Antibody mutations against a Methanomassiliicoccales protein

The surface covered by this antibody Fv is built mainly from two loops, one rich in aromatic residues and one carrying methionine, lysine and aspartate, with a helix and a strand alongside. It belongs to a dinitrogenase iron-molybdenum cofactor biosynthesis domain-containing protein from Methanomassiliicoccales. The structures and binding effects below are a prediction model's estimates, and none was measured.

Target sequence: MEADKPRMTLDGYYHWISVNGERYEMDVIIHRDGSVTERFEELSIPYKYGFHIPLSEAELDFLKQEKPKKVIIGCGYKGMMDLTLGAKEFMKSFDYVAKTTQDAIQIINEGKEQDFVAIMHVKC

Starting antibody: VH: QVQLVESGGVVVQPGGSLRLSCAASGFTLDGGSMHWVRQAPGKGLEWVSLIVLLVDAAHYSDSVKGRFTISRDNSKNSLYLQMNSLRTEDTALYYCAKTPPYSPSGGGFHAWGQGTLVTVSS VL: QSVLTQPPSASGTPGQRVTISCSGSSANIGRASVNWYQHLPGTAPKLLIYSNNKRPSGVPDRFSGSKSGTSASLAISGLQSEDEADYYCAAWDEDGNLVFGGGTKLTVL

Predicted starting complex, target first:
Amino acid sequence: MEADKPRMTLDGYYHWISVNGERYEMDVIIHRDGSVTERFEELSIPYKYGFHIPLSEAELDFLKQEKPKKVIIGCGYKGMMDLTLGAKEFMKSFDYVAKTTQDAIQIINEGKEQDFVAIMHVKC
Amino acid sequence: QVQLVESGGVVVQPGGSLRLSCAASGFTLDGGSMHWVRQAPGKGLEWVSLIVLLVDAAHYSDSVKGRFTISRDNSKNSLYLQMNSLRTEDTALYYCAKTPPYSPSGGGFHAWGQGTLVTVSS
Amino acid sequence: QSVLTQPPSASGTPGQRVTISCSGSSANIGRASVNWYQHLPGTAPKLLIYSNNKRPSGVPDRFSGSKSGTSASLAISGLQSEDEADYYCAAWDEDGNLVFGGGTKLTVL
């Protein structure tokens, strides 16, 4: 039996995101149980092209344990965080969406799916 | 192997509209960003617009905001620029350009087309 | 008026070293990397330098780039007649716009 997940209320703007009133000034993961941790983007540094660190498959292995019904990816307020080819391949096993971070916030706040993991980039 | 080919540049009157196309080959429109960059006669390069291919997010220079719309059609592997309310200062050679596949703002433009000429004149 | 300032022209003789400056601000070069493009009139621009100092495949190592503070520089050593072209620096600004320098016409004498 799946435990009730707390209802989520998000807000944010360039350089930050707020999750249930708690403000984060770095990229975050919102886990299936509603807990929030810092994105460990260092795992994607080897996949860097130019100046941007993408979201790579090296960061995604935790999804195999959590097995959320949906994965929501906030790709930055201007959409500038891309996924590597390996990340796109990895994500084929999941029902996921990639949006600007503002649109991802809106999807979460609408609350149509409460069984999710979110990976939220708070810069461009 | 990567190729970009622009088309649609013609002579048009001020206040008119025009749609430019950029046909892509050798890659799919699924990562990085695509851009329009223009060069007016006797002037330097000027960035016009971009679209981030993963999320379909569009951005515009202040000089074209509200008049131009960038879009793409993955089934035709093509990028478009809809230009409305054209002004004489929009006269330029228009290039499309592409960043690397997972770097929408980094790595520079590794691929460019040869350009299509738009002339806005009475 | 270009946001990034380049000299409008530069010249050198074959074999010499030439530098082309690009001056910006904390809103662009001070926070973002610089790319350089070579543009031969009648052709598409070509990426010459990215990430301040990296060369794409096929660009000779006599082309080099550097960045210090809010300024960048392109250096061309061993100048050759085919280096005669327009050269543009480019960087992202804090608003997410791409900005180009005004361009430098390099003449090989």

Antibody residues are labelled heavy or light and numbered sequentially along each chain, without an antibody numbering scheme. Unlabelled residues belong to the target. Each mutant was compared with its parent, the best design up to that point.

At the start, heavy CDR-H2 lay against M80, D82, A98 and their neighbors, while CDR-H3 reached Y49, H52, M80 and D82. Heavy CDR-H1 hydrogen-bonded to D82 and K88, and heavy H59 and light D95 to K78.

1. Heavy G106N (CDR-H3) was paired with light S51W (CDR-L2). The glycine had only grazed H52, and the serine G50. The mutant was a poorer predicted binder and was dropped. No reliable structure emerged, so its contacts were unknown. Both mutations added bulk near the aromatic loop, where room may have been limited.

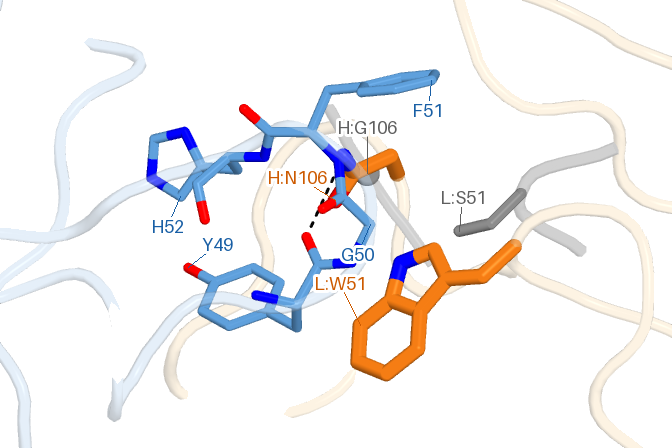
Heavy G106N and light S51W near Y49, G50, F51 and H52, with old side chains in gray, new ones in orange and target residues in blue. Here and below, any dashes link polar atoms that lie close in one sampled model; the text counts only contacts that most of the models share.

2. Heavy D30N (CDR-H1) and heavy P100A (CDR-H3) changed an aspartate whose backbone hydrogen-bonded to K88 and a proline that rested on Y49. Predicted affinity was lower, and the parent stayed. The model could not place this mutant with confidence. Losing a negative charge near lysine, or a rigid ring against tyrosine, could have been responsible.

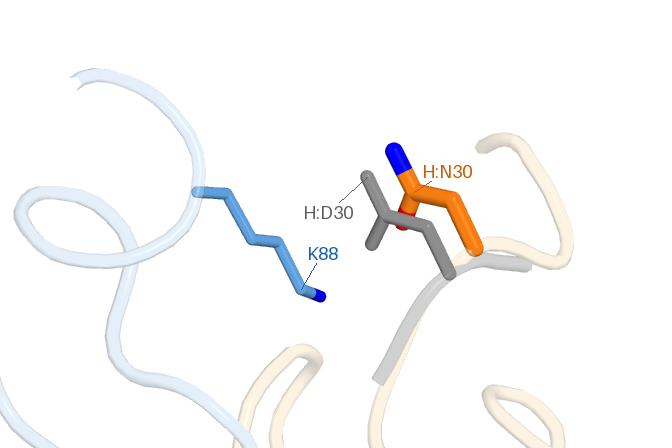
Heavy D30N beside K88.

3. Heavy L54V (CDR-H2) came with heavy S103E (CDR-H3). The leucine had lain against D82 and A98, and the serine against Y49. The calculation strongly disfavored the pair, which was discarded without a dependable structure. Valine is shorter than leucine and may have failed to reach the same surface, though the glutamate could also have contributed.

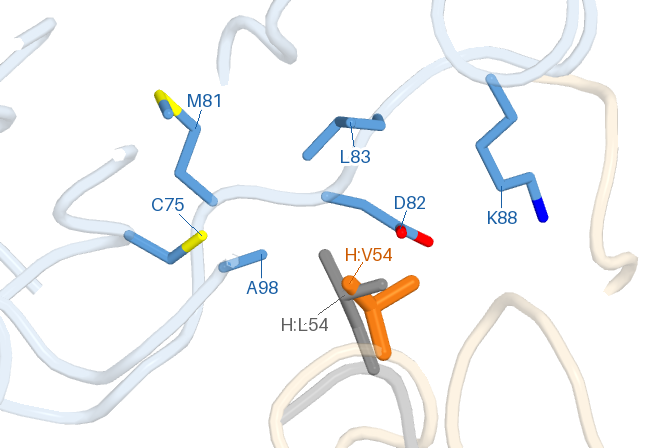
Heavy L54V among C75, D82, L83 and A98.

4. Heavy S105T (CDR-H3) and light S51T each added a methyl group. Heavy S105 had touched and hydrogen-bonded to H52, while light S51 had brushed G50. The combination was predicted to be damaging and was not kept. Its placement was uncertain, but threonine retains a hydroxyl, so branching at either site was a plausible cause.

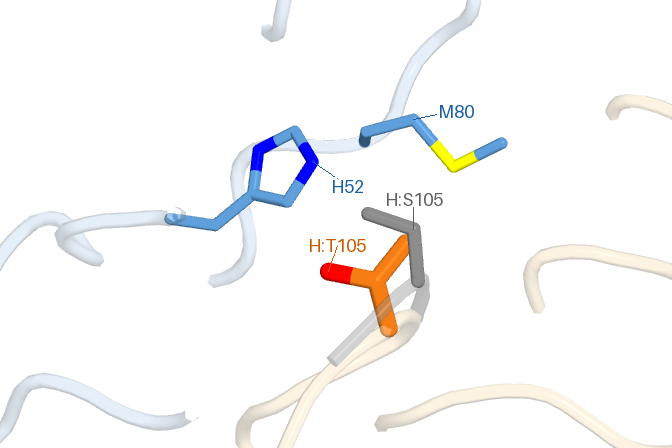
Heavy S105T with H52 and M80.

5. Heavy L54V was combined with heavy A57S, both in CDR-H2. The leucine had contacted D82 and A98, and the alanine had only skimmed K78 and T100. Predicted affinity was much lower, and the parent was retained. Again there was no trustworthy structure. Two large losses sharing heavy L54V cast suspicion on the shorter side chain, although it was never tested alone.

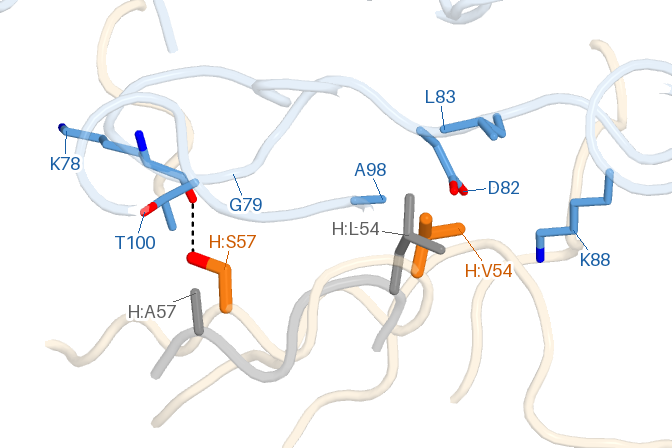
Heavy L54V and A57S near K78, D82, A98 and T100.

6. Heavy G31D (CDR-H1) accompanied heavy V52W (CDR-H2). The glycine had sat at the fringe of D82 and K88, and the valine directly against M80. This was a far poorer predicted binder and was set aside. The arrangement of the complex remained unclear. Tryptophan may have crowded M80, or the new carboxylate may have repelled D82.

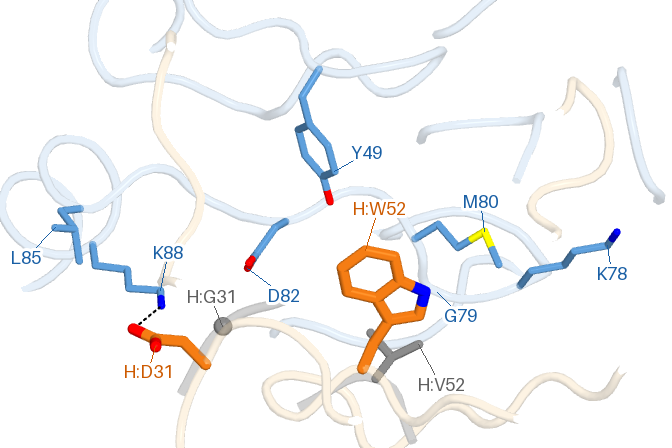
Heavy V52W and G31D with M80, D82 and K88.

7. Heavy G31N and heavy S103D replaced the glycine that grazed D82 and K88 and the serine that touched Y49. The calculation favored this mutant, and it became the parent. Both new residues kept essentially the old contacts. Meanwhile heavy P100 left Y49, and heavy Y102 and P104 lost their packing against D82. These contacts did not explain the gain.

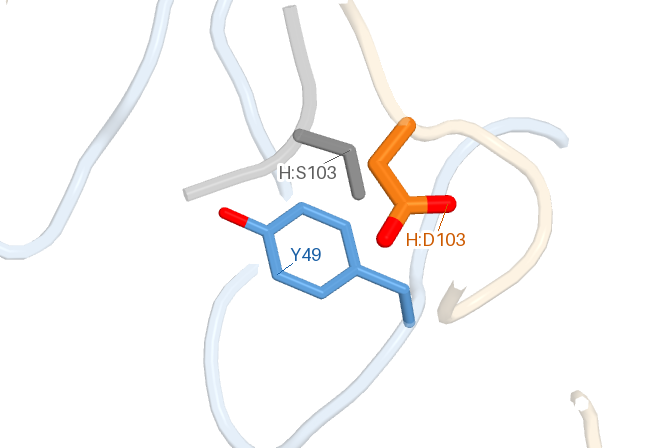
Heavy S103D beside Y49, with the old antibody overlaid on the new pose.

8. Light R31F and light S33G both lay in CDR-L1, where the arginine had leaned on F51 and the serine had made no lasting contact. The pair was predicted to be advantageous and was carried forward. The phenylalanine only brushed Y14 and C124, and the glycine stayed clear of the target. However, heavy P100 regained Y49, and heavy D103 met G50 and hydrogen-bonded to the F51 backbone. The benefit may therefore have been indirect, through better seating of CDR-H3.

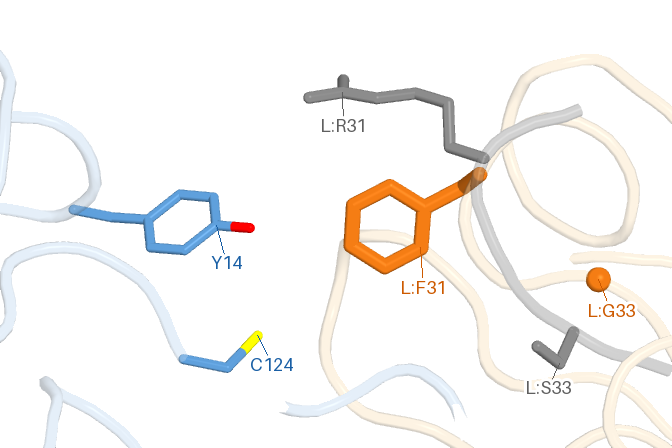
Light R31F and S33G with Y14 and C124, the old antibody overlaid on the new pose.

9. Heavy S105Y was made with light A32N (CDR-L1). In this parent the serine lay against M80 and the alanine against F51. Predicted affinity fell sharply, so neither was kept. The tyrosine reached both H52 and M80, but the asparagine hardly met F51. Heavy Y102 lost its backbone hydrogen bond to D82 and its contact with L83, and heavy D103 left G50. The larger ring may have displaced its neighbors, while a polar amide probably suited F51 less than a methyl did.

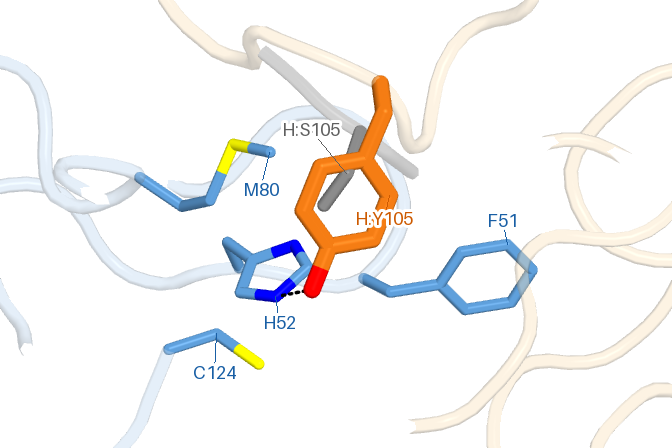
Heavy S105Y with F51, H52 and M80.

10. Heavy G32K (CDR-H1) and light K54P (CDR-L2) replaced a glycine whose backbone hydrogen-bonded to D82 and a lysine at the edge of Y49. The mutant was strongly disfavored by the calculation and went no further. Neither new residue held a contact. Heavy L54 and Y102 also lost interactions with D82, and heavy P100 left Y49, although heavy Y102 found the Y47 backbone. Lysine might seem a natural partner for D82, but the close approach of the backbone may have required glycine.

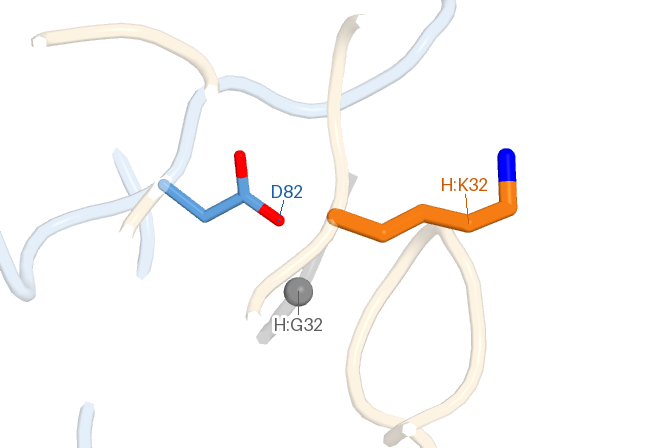
Heavy G32K with D82.

11. Heavy S105D and heavy G107E put two acids into CDR-H3, where the serine had touched M80 and the glycine had grazed Y49. They were predicted to be very damaging, and the parent stood. Neither acid engaged the target, and the antibody shifted. Heavy Y102 moved from D82 and L83 to Y47 and Y49, and heavy L54 lost D82. The cost of stripping water from carboxylates near methionine and aromatic rings may have driven the rearrangement.

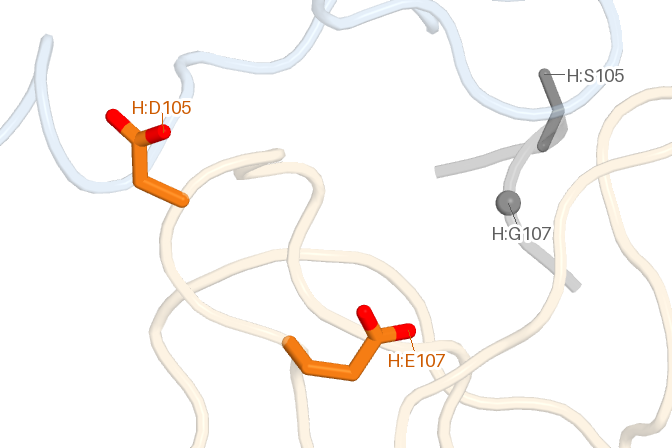
Heavy S105D and G107E, with the old antibody overlaid on the new pose.

12. Heavy L54F was joined by heavy Y102K (CDR-H3). The leucine had contacted D82, L83 and A98. The tyrosine had spanned P54, L83, T84 and L85, with hydrogen bonds to D82 and L85. The result was a much poorer predicted binder, which was dropped. The phenylalanine kept L83 and A98 and traded D82 for K88 and Y96, whereas the lysine merely brushed Y49. Light F31 reached F51, but heavy D30 let go of K88, and heavy D103 of G50 and F51. Losing the broad tyrosine contact was probably costly, though its share could not be isolated.

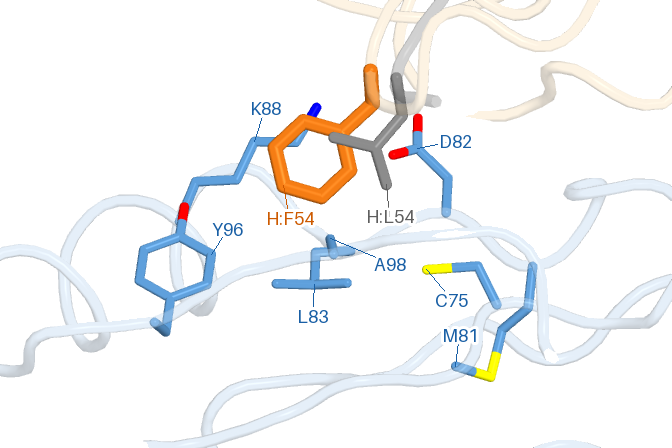
Heavy L54F among D82, L83, K88, Y96 and A98.

13. Heavy D103Y was paired with light G96D (CDR-L3). The aspartate had touched G50 and H52 and hydrogen-bonded to the backbones of G50 and F51, while the glycine had skimmed K78. The mutations were predicted to be tolerated, with little net change, and the parent was kept. The tyrosine bonded to the Y47 backbone and lay against Y49 and P54, and light D96 formed a salt bridge with K78. Heavy L54 lost L83. Gains and losses may simply have cancelled.

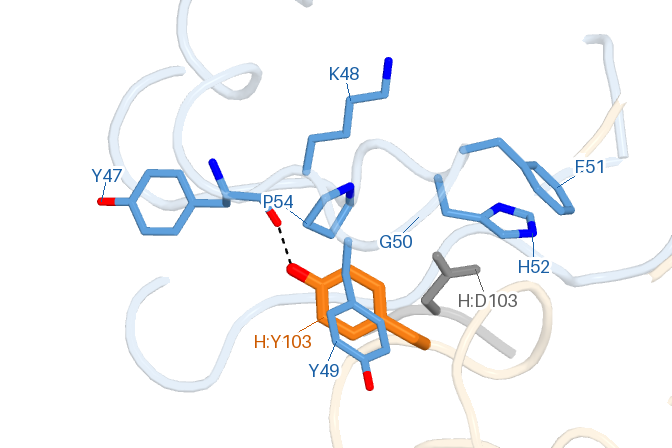
Heavy D103Y along the loop containing Y47, Y49, G50, F51 and P54.

14. Heavy P101L and heavy F109D both changed CDR-H3. The proline had only grazed Y49 and D82, and the phenylalanine had no persistent target contact. Predicted affinity was much higher, and both were adopted. The leucine settled against H52, M80 and D82, while the aspartate stayed off the target. Heavy V52 gained G79, heavy T99 gained Y49, and heavy D103 exchanged G50 for a backbone hydrogen bond with Y47. Heavy Y102 lost its bond to D82. Leucine plausibly filled the space between the target's two loops, but either mutation could have reshaped CDR-H3.

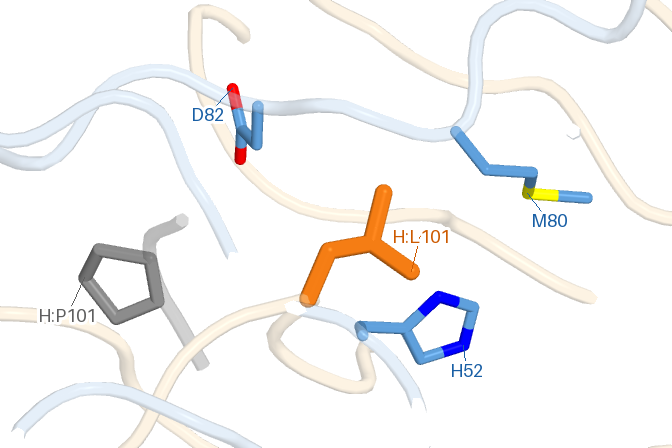
Heavy P101L with H52, M80 and D82, the old antibody overlaid on the new pose.

Mutant 14 was the best overall, a far better predicted binder than the start, with a confidently modelled interface. It carried heavy G31N, P101L, S103D and F109D, and light R31F and S33G.

Final antibody: VH: QVQLVESGGVVVQPGGSLRLSCAASGFTLDNGSMHWVRQAPGKGLEWVSLIVLLVDAAHYSDSVKGRFTISRDNSKNSLYLQMNSLRTEDTALYYCAKTPLYDPSGGGDHAWGQGTLVTVSS VL: QSVLTQPPSASGTPGQRVTISCSGSSANIGFAGVNWYQHLPGTAPKLLIYSNNKRPSGVPDRFSGSKSGTSASLAISGLQSEDEADYYCAAWDEDGNLVFGGGTKLTVL

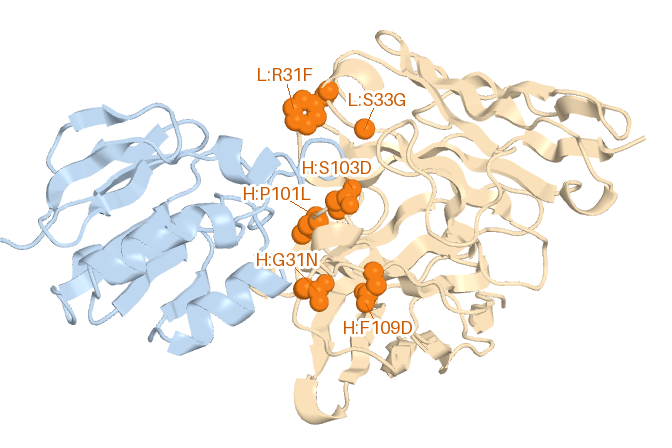
The final complex, with the target in pale blue, the antibody in pale orange and side chains that differ from the start as orange spheres.

What the predictions favored must be read cautiously, because every mutation came in a pair. They favored nonpolar cover around M80, supplied by heavy L50, V52 and L101 and light W92, with heavy L54 and V55 extending it to A98. They also favored a tyrosine at heavy 102 against P54, L83 and T84. In the aromatic loop, Y49 was met by heavy T99, P100 and H110 and light N35 and Y50, and F51 by the hydrophobic light F31, A32 and W92. Polar anchors were heavy G32 at D82, heavy D30 at K88, and heavy H59 and light D95 at K78.

The predictions suggested keeping glycine at heavy 32, leucine at 54 and serine at 105, whereas heavy 103 accepted aspartate or tyrosine. They argued against a bulky residue at heavy 52, lysine at 102, and acids at 105 and 107 together.